# A minibinder against a bacterial tetratrico peptide repeat protein

The starting design is a 79-residue minibinder that lays its first helix across the target's helices, with its N-terminal loop reaching a neighboring patch. The target is a bacterial tetratrico peptide repeat group 5 domain-containing protein, or possibly one domain of it.

Starting design: GRNHRPVAPDEKVYRVKRNMRYAVLRFEVALENYAASGGKGGDAALQAIIAKYDSDMAALKVKLVKAEAEAEADKKRKQ

Target: MNIVTARKLRAEGRHYEAGDILVELAVRSATDTEVQFEAACVHDYLGEEAAAVPYYCAAIAGGLSDEHLRSAFLGLGSTYRTLGRFAEAEATLRQGLERFPDANEMKVFLSMALHNLGRSKLAVETLLALLAQTSNDGYIQAYQEAIAFYSQDIERTWPT

Binder Glu11, Tyr14, Arg15 and Arg18 gather around target Tyr16. Farther along, binder Arg21 and Tyr22 meet target Asp20, binder Leu25, Arg26 and Val29 cover target Val27, and binder Glu32 pairs with target Arg28.

Nothing here is measured in a laboratory: all structures and outcomes are computed predictions. Each step mutates the best design so far, called the reference, and is compared with it. Residues belong to the binder unless marked as the target's.

## The N-terminal loop and the helix facing target Tyr16 and Asp20

Step 1. True or false: p.Gly1Pro changes binding very little?

Prediction: True, and the reference stays. In the loop, the backbone of Gly1 hydrogen-bonds to target Asp44 and Thr79, whereas proline makes no lasting contact. These bonds appear dispensable.

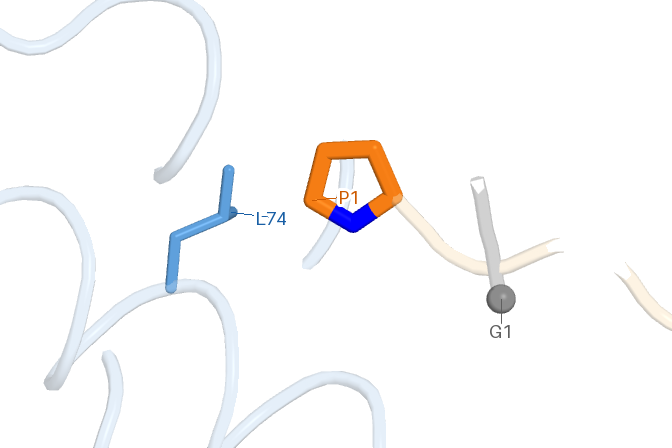
Close-up of p.Gly1Pro with target Leu74, the old binder overlaid on the new pose (old side chain gray, new one orange, target residues blue). Throughout, dashed lines are the polar contacts of just the one model drawn; a bond that most other predictions lack is treated as absent in the text.

Step 2. Does combining p.Tyr14Arg with p.Arg21Ile make the association less stable?

Prediction: Yes, the modelled association is less stable, and the pair is dropped. Arg14 gives up the tyrosine's contact with target Tyr16, and uncharged Ile21 cannot keep the salt bridge to target Asp20. Either loss could be responsible.

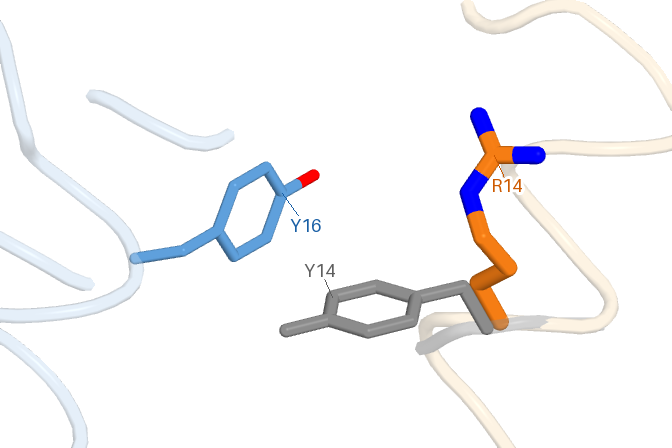
Close-up of p.Tyr14Arg with target Tyr16.

Step 3. Does the p.Arg2Lys variant gain or lose affinity?

Prediction: Neither; predicted affinity is conserved, and the reference stands. Lys2 rests against target Leu74 and Gly75, without the arginine's salt bridge to target Asp44 or hydrogen bond to target Ser71. These polar loop contacts also seem to add little.

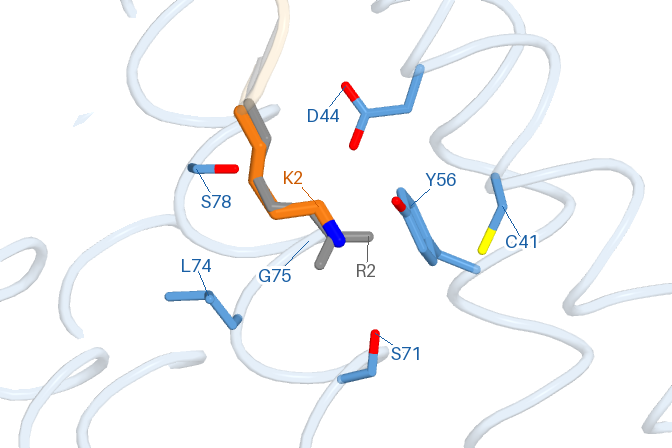
Close-up of p.Arg2Lys with target Asp44, Ser71, Leu74 and Gly75.

Step 4. True or false: p.Glu11Phe with p.Arg21Tyr changes binding very little?

Prediction: False; computed binding deteriorates sharply, and neither is kept. Bulky rings replace Glu11, which hydrogen-bonds to target Tyr16, and Arg21, which pairs with target Asp20. The variant cannot be placed reliably on the target, so its contacts offer no explanation.

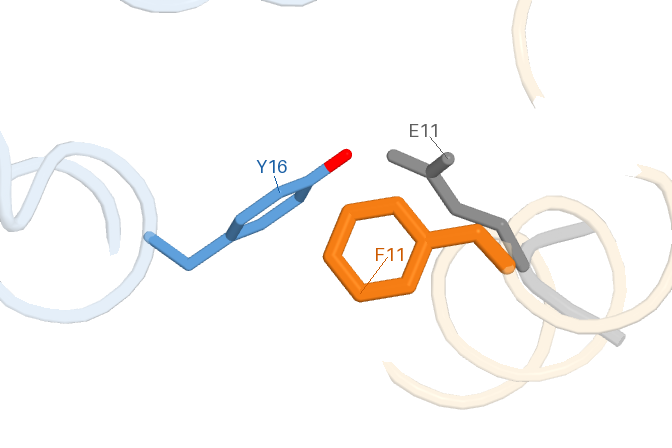
Close-up of p.Glu11Phe with target Tyr16.

Step 5. Does p.Arg18Ala with p.Leu25Arg destabilize the association?

Prediction: No, expected stability is about the same, and the reference stays. Ala18 still touches target Tyr16 but loses the salt bridges to target Asp20 and Glu48. Arg25 leaves target Val27 for target Val23 and pairs with target Glu24, though near the like charge of target Arg28. Gains and losses may cancel.

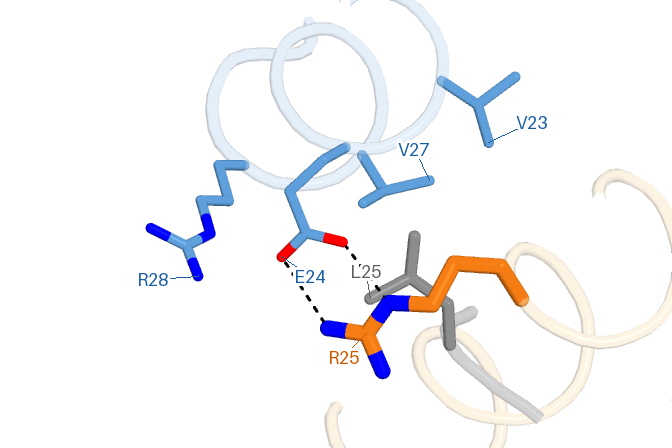
Close-up of p.Leu25Arg with target Val23, Glu24, Val27 and Arg28.

Step 6. Does the variant with p.Glu11Lys and p.Tyr22Val gain or lose affinity?

Prediction: It loses much of its predicted affinity and is set aside. Lys11 touches target Tyr16 without hydrogen-bonding to it, and Val22 retains target Val23 but lets go of target Asp20. Arg15 also loses its hydrogen bonds to target Tyr16 and Leu46. The missing polar contacts are a plausible cause, though neither mutation is tested alone.

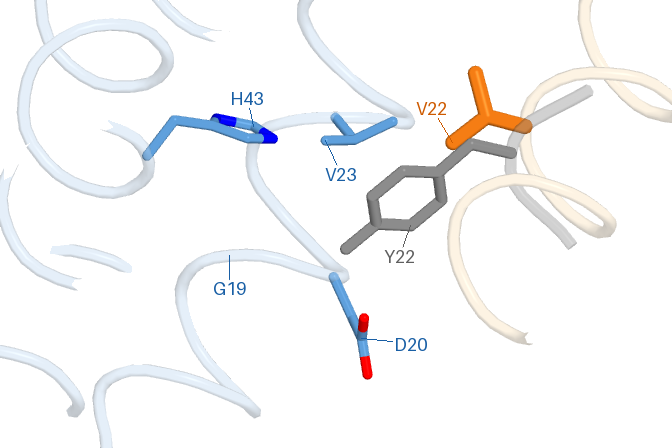
Close-up of p.Tyr22Val with target Gly19, Asp20, Val23 and His43.

## The helix beside target Glu48

Step 7. True or false: p.Arg18Lys changes binding very little?

Prediction: False; modelled binding improves, and this variant becomes the reference. Lysine keeps the positive charge, the contact with target Tyr16 and the salt bridge to target Glu48, while losing the bridge to target Asp20. The contacts alone do not explain the gain.

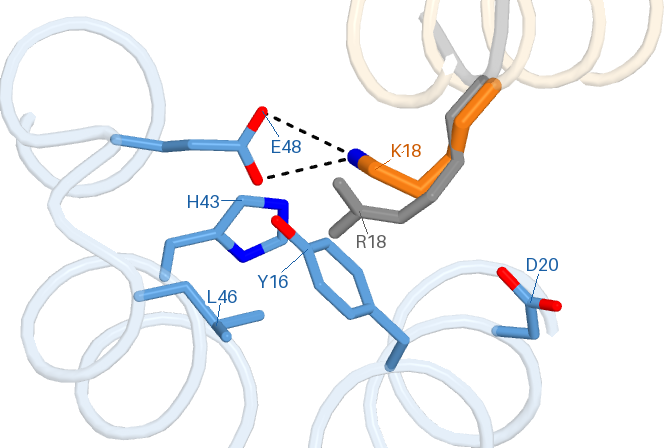
Close-up of p.Arg18Lys with target Tyr16, Asp20 and Glu48.

Step 8. Does p.Lys18Arg with p.Asn19Asp make the association less stable?

Prediction: No, the computed association becomes far more stable, giving a new reference. Restored Arg18 contacts target Tyr16 and Glu48 as the lysine does. Asn19 only grazes target Glu48, and Asp19 has no persistent target partner, but Arg26 gains a hydrogen bond to target Tyr55.

Since position 18 is arginine again, p.Asn19Asp alone accounts for the gain over the starting design. Its effect is probably indirect, perhaps through a negative charge that organizes the arginine-rich helix.

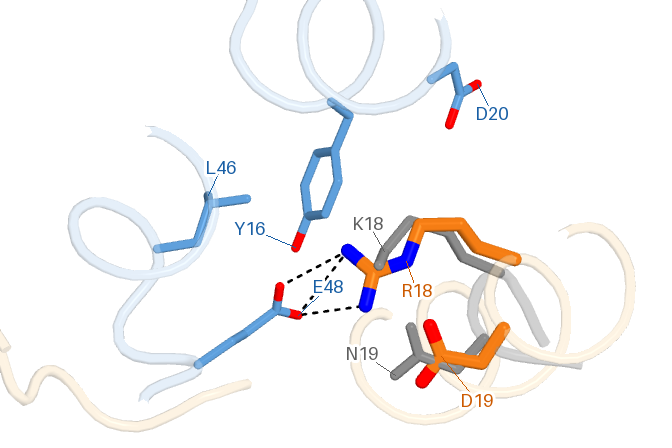
Close-up of p.Lys18Arg and p.Asn19Asp with target Tyr16, Asp20, Leu46 and Glu48.

## The stretch from target Val23 to Arg28, and the binder's loop tip

Step 9. Does the variant with p.Tyr22Asn and p.Val29Trp gain or lose affinity?

Prediction: Its expected affinity falls steeply, and it is dropped. Asn22 touches target Val23 but lacks the tyrosine's hydrogen bonds to target Asp20. Trp29 keeps the valine's contacts and adds a hydrogen bond to the backbone of target Val27, while Glu32 loses its bridge to target Arg28. Lost reach at position 22 or added bulk at 29 could be the cause.

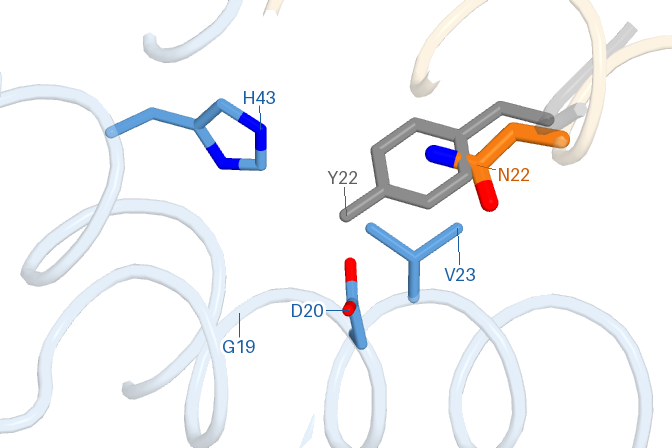
Close-up of p.Tyr22Asn with target Gly19, Asp20, Val23 and His43.

Step 10. True or false: p.Gly1Met changes binding very little?

Prediction: True, and the reference holds. Methionine merely brushes target Asp44 and Tyr45, the glycine's backbone hydrogen bonds disappear, and His4 parts from target Glu49. As in step 1, the loop tip seems tolerant.

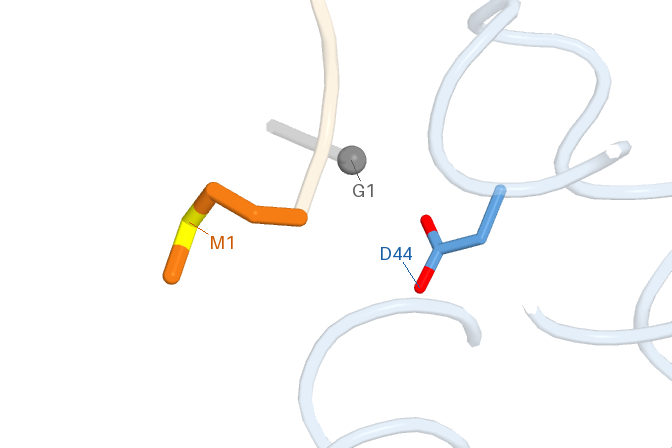
Close-up of p.Gly1Met with target Asp44, the old binder overlaid on the new pose.

Step 11. Does p.Arg26Gly with p.Glu32Arg destabilize the association?

Prediction: Yes, modelled stability drops greatly, and the pair is discarded. Gly26 loses the hydrogen bond to target Tyr55 and scarcely reaches target Val27; glycine also tends to loosen helices. Arg32 turns a salt bridge with target Arg28 into a meeting of like charges. Both mutations may contribute.

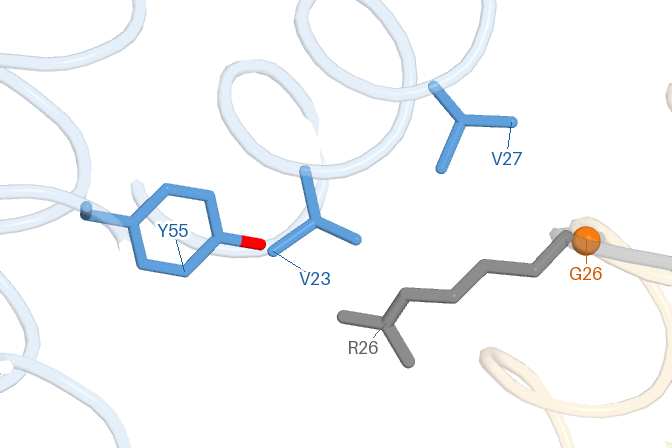
Close-up of p.Arg26Gly with target Val23, Val27 and Tyr55.

## The cluster around target Tyr16

Step 12. Does the variant with p.Tyr14Asp and p.Arg26Lys gain or lose affinity?

Prediction: It loses a great deal of computed affinity and is not kept. Asp14 does not hold target Tyr16, and Glu11 and Arg15 stop packing against that ring. Lys26 still meets target Val27 but misses target Tyr55. The damage could come from either site.

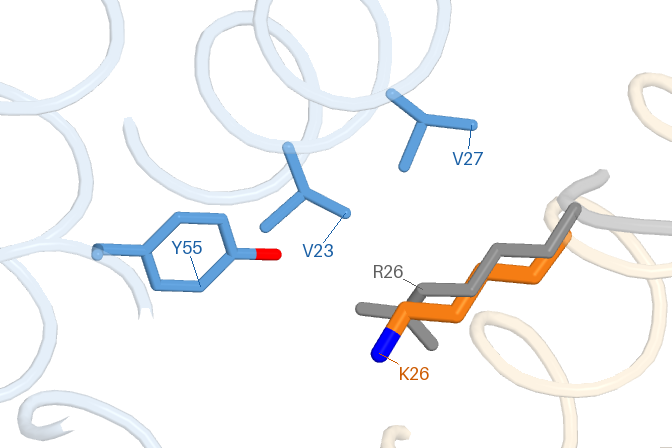
Close-up of p.Arg26Lys with target Val23, Val27 and Tyr55.

Step 13. True or false: p.Tyr14Ile with p.Arg15Met changes binding very little?

Prediction: False; predicted binding deteriorates severely, and the reference stays. Ile14 loses contact with target Tyr16. Met15 still lies against target Tyr16 and Glu48, but without the arginine's salt bridge to the latter or its hydrogen bonds to target Tyr16 and Leu46.

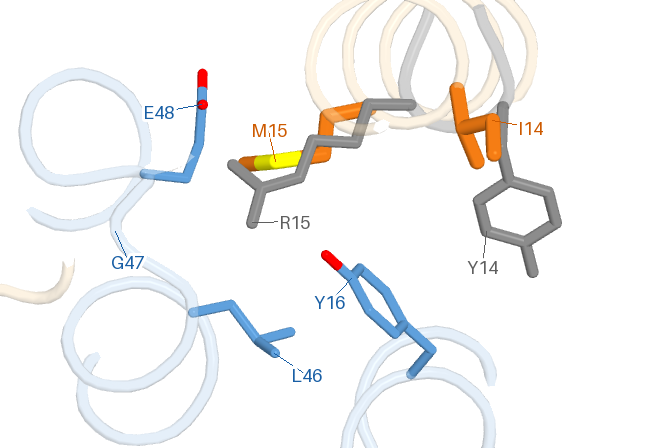
Close-up of p.Arg15Met and p.Tyr14Ile with target Tyr16, Leu46, Gly47 and Glu48.

Step 14. Does p.Tyr14Ile alone make the association less stable?

Prediction: Yes, the modelled association is far less stable, so Tyr14 stays. Neither Ile14 nor Glu11 packs against target Tyr16, and Arg26 loses its bond to target Tyr55. This mutation suffices for a large loss, leaving the cost of p.Arg15Met unknown. Arginine, aspartate and isoleucine all forfeit the same contact, suggesting that position 14 needs the reach and flat face of an aromatic ring.

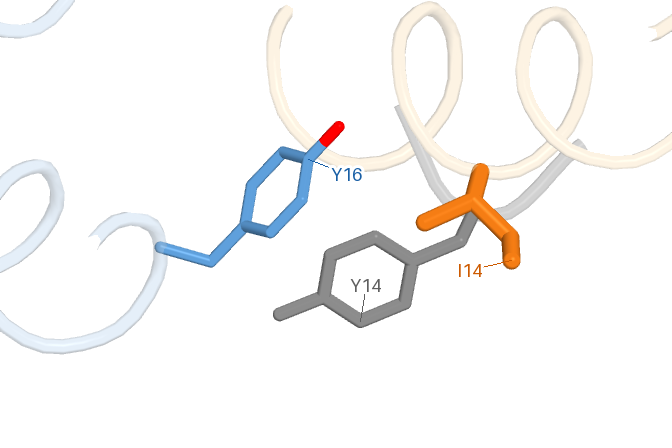
Close-up of p.Tyr14Ile with target Tyr16.

## Along the helix and back to the loop

Step 15. Does the variant with p.Glu11Gln and p.Leu25Ile gain or lose affinity?

Prediction: Its expected affinity drops sharply, and it is set aside. Gln11 touches target Tyr16 without the hydrogen bond. Ile25, branched closer to the backbone than leucine, keeps target Val27 but loses target Val23 and Glu24. Even conservative mutations appear able to spoil the fit, though their shares cannot be separated.

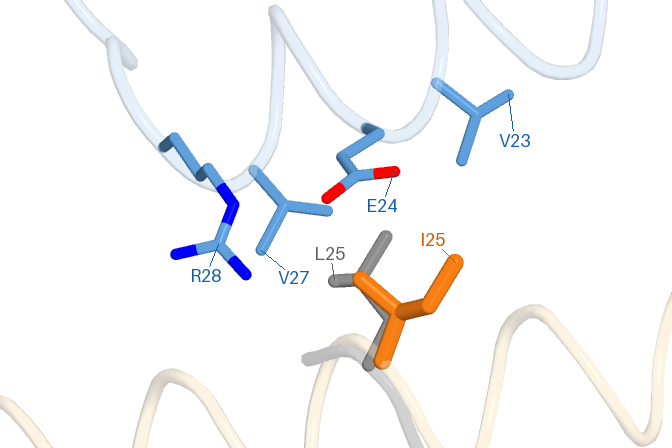
Close-up of p.Leu25Ile with target Val23, Glu24, Val27 and Arg28.

Step 16. True or false: p.Arg2Glu with p.Tyr22Val changes binding very little?

Prediction: False; computed binding deteriorates greatly, and neither is kept. Glu2 loses the backbone hydrogen bond to target Asp44 and only skims target Glu49 and Ser78. Val22 again keeps target Val23 without target Asp20. Every replacement of Tyr22 accompanies a large loss, which suggests it matters, although it is never mutated alone.

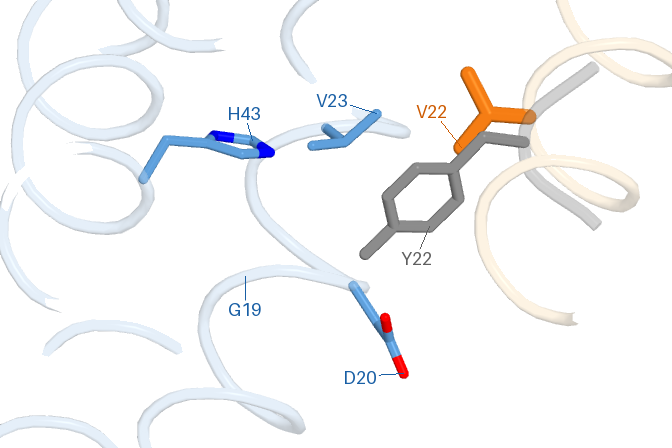
Close-up of p.Tyr22Val with target Gly19, Asp20, Val23 and His43.

Step 17. Does p.Glu32Asp destabilize the association?

Prediction: No, predicted stability is about the same, and the reference stands. The shorter acid loses the salt bridge to target Arg28, so that bridge seems optional. Its absence alone probably does not explain steps 9 and 11.

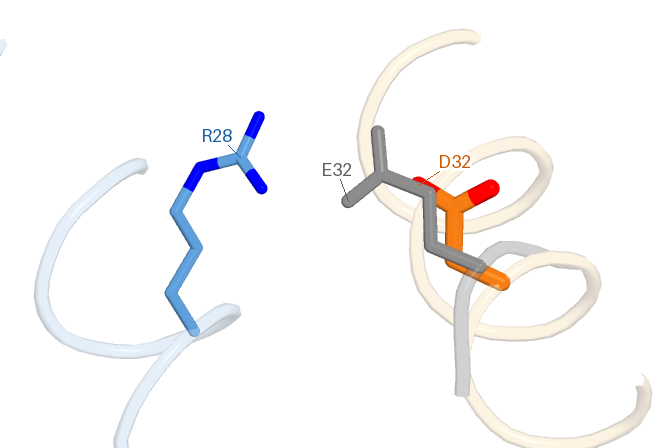
Close-up of p.Glu32Asp with target Arg28.

## The whole interface

The best design comes from step 8 and differs from the start only by p.Asn19Asp. It is predicted to bind far better, with a confidently modelled interface.

Final design: GRNHRPVAPDEKVYRVKRDMRYAVLRFEVALENYAASGGKGGDAALQAIIAKYDSDMAALKVKLVKAEAEAEADKKRKQ

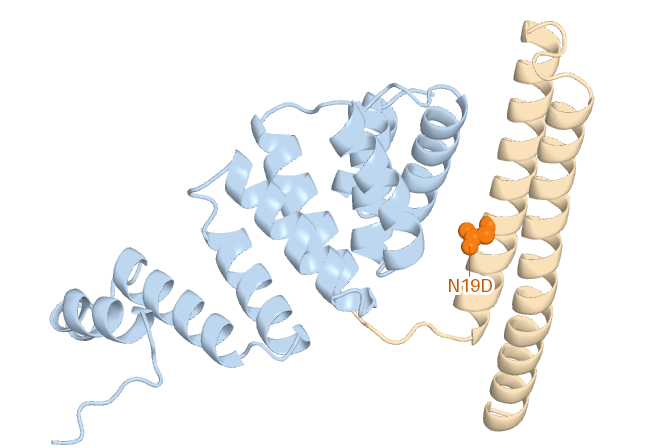
The final complex, with the target pale blue, the binder pale orange and the p.Asn19Asp side chain as orange spheres.

What does this target want from a binder?

The predictions favor a helix running from target Tyr16 to target Val27. The clearest evidence supports aromatic Tyr14 against target Tyr16, and aspartate at position 19 despite its lack of steady target contact. At position 18, lysine beats arginine alongside Asn19 but is untested with Asp19.

Paired mutations suggest, less firmly, keeping acidic Glu11 for target Tyr16, basic Arg21 and hydrogen-bonding Tyr22 for target Asp20, and long side chains at positions 25 and 26 over target Val23 and Val27, with Arg26 reaching target Tyr55. The loop tip and the salt bridge at position 32 appear forgiving.

The predictions disfavor removing the ring at position 14. More tentatively, they argue against replacing Glu11, shrinking Tyr22, putting glycine at position 26, or placing a positive charge at position 32, opposite target Arg28.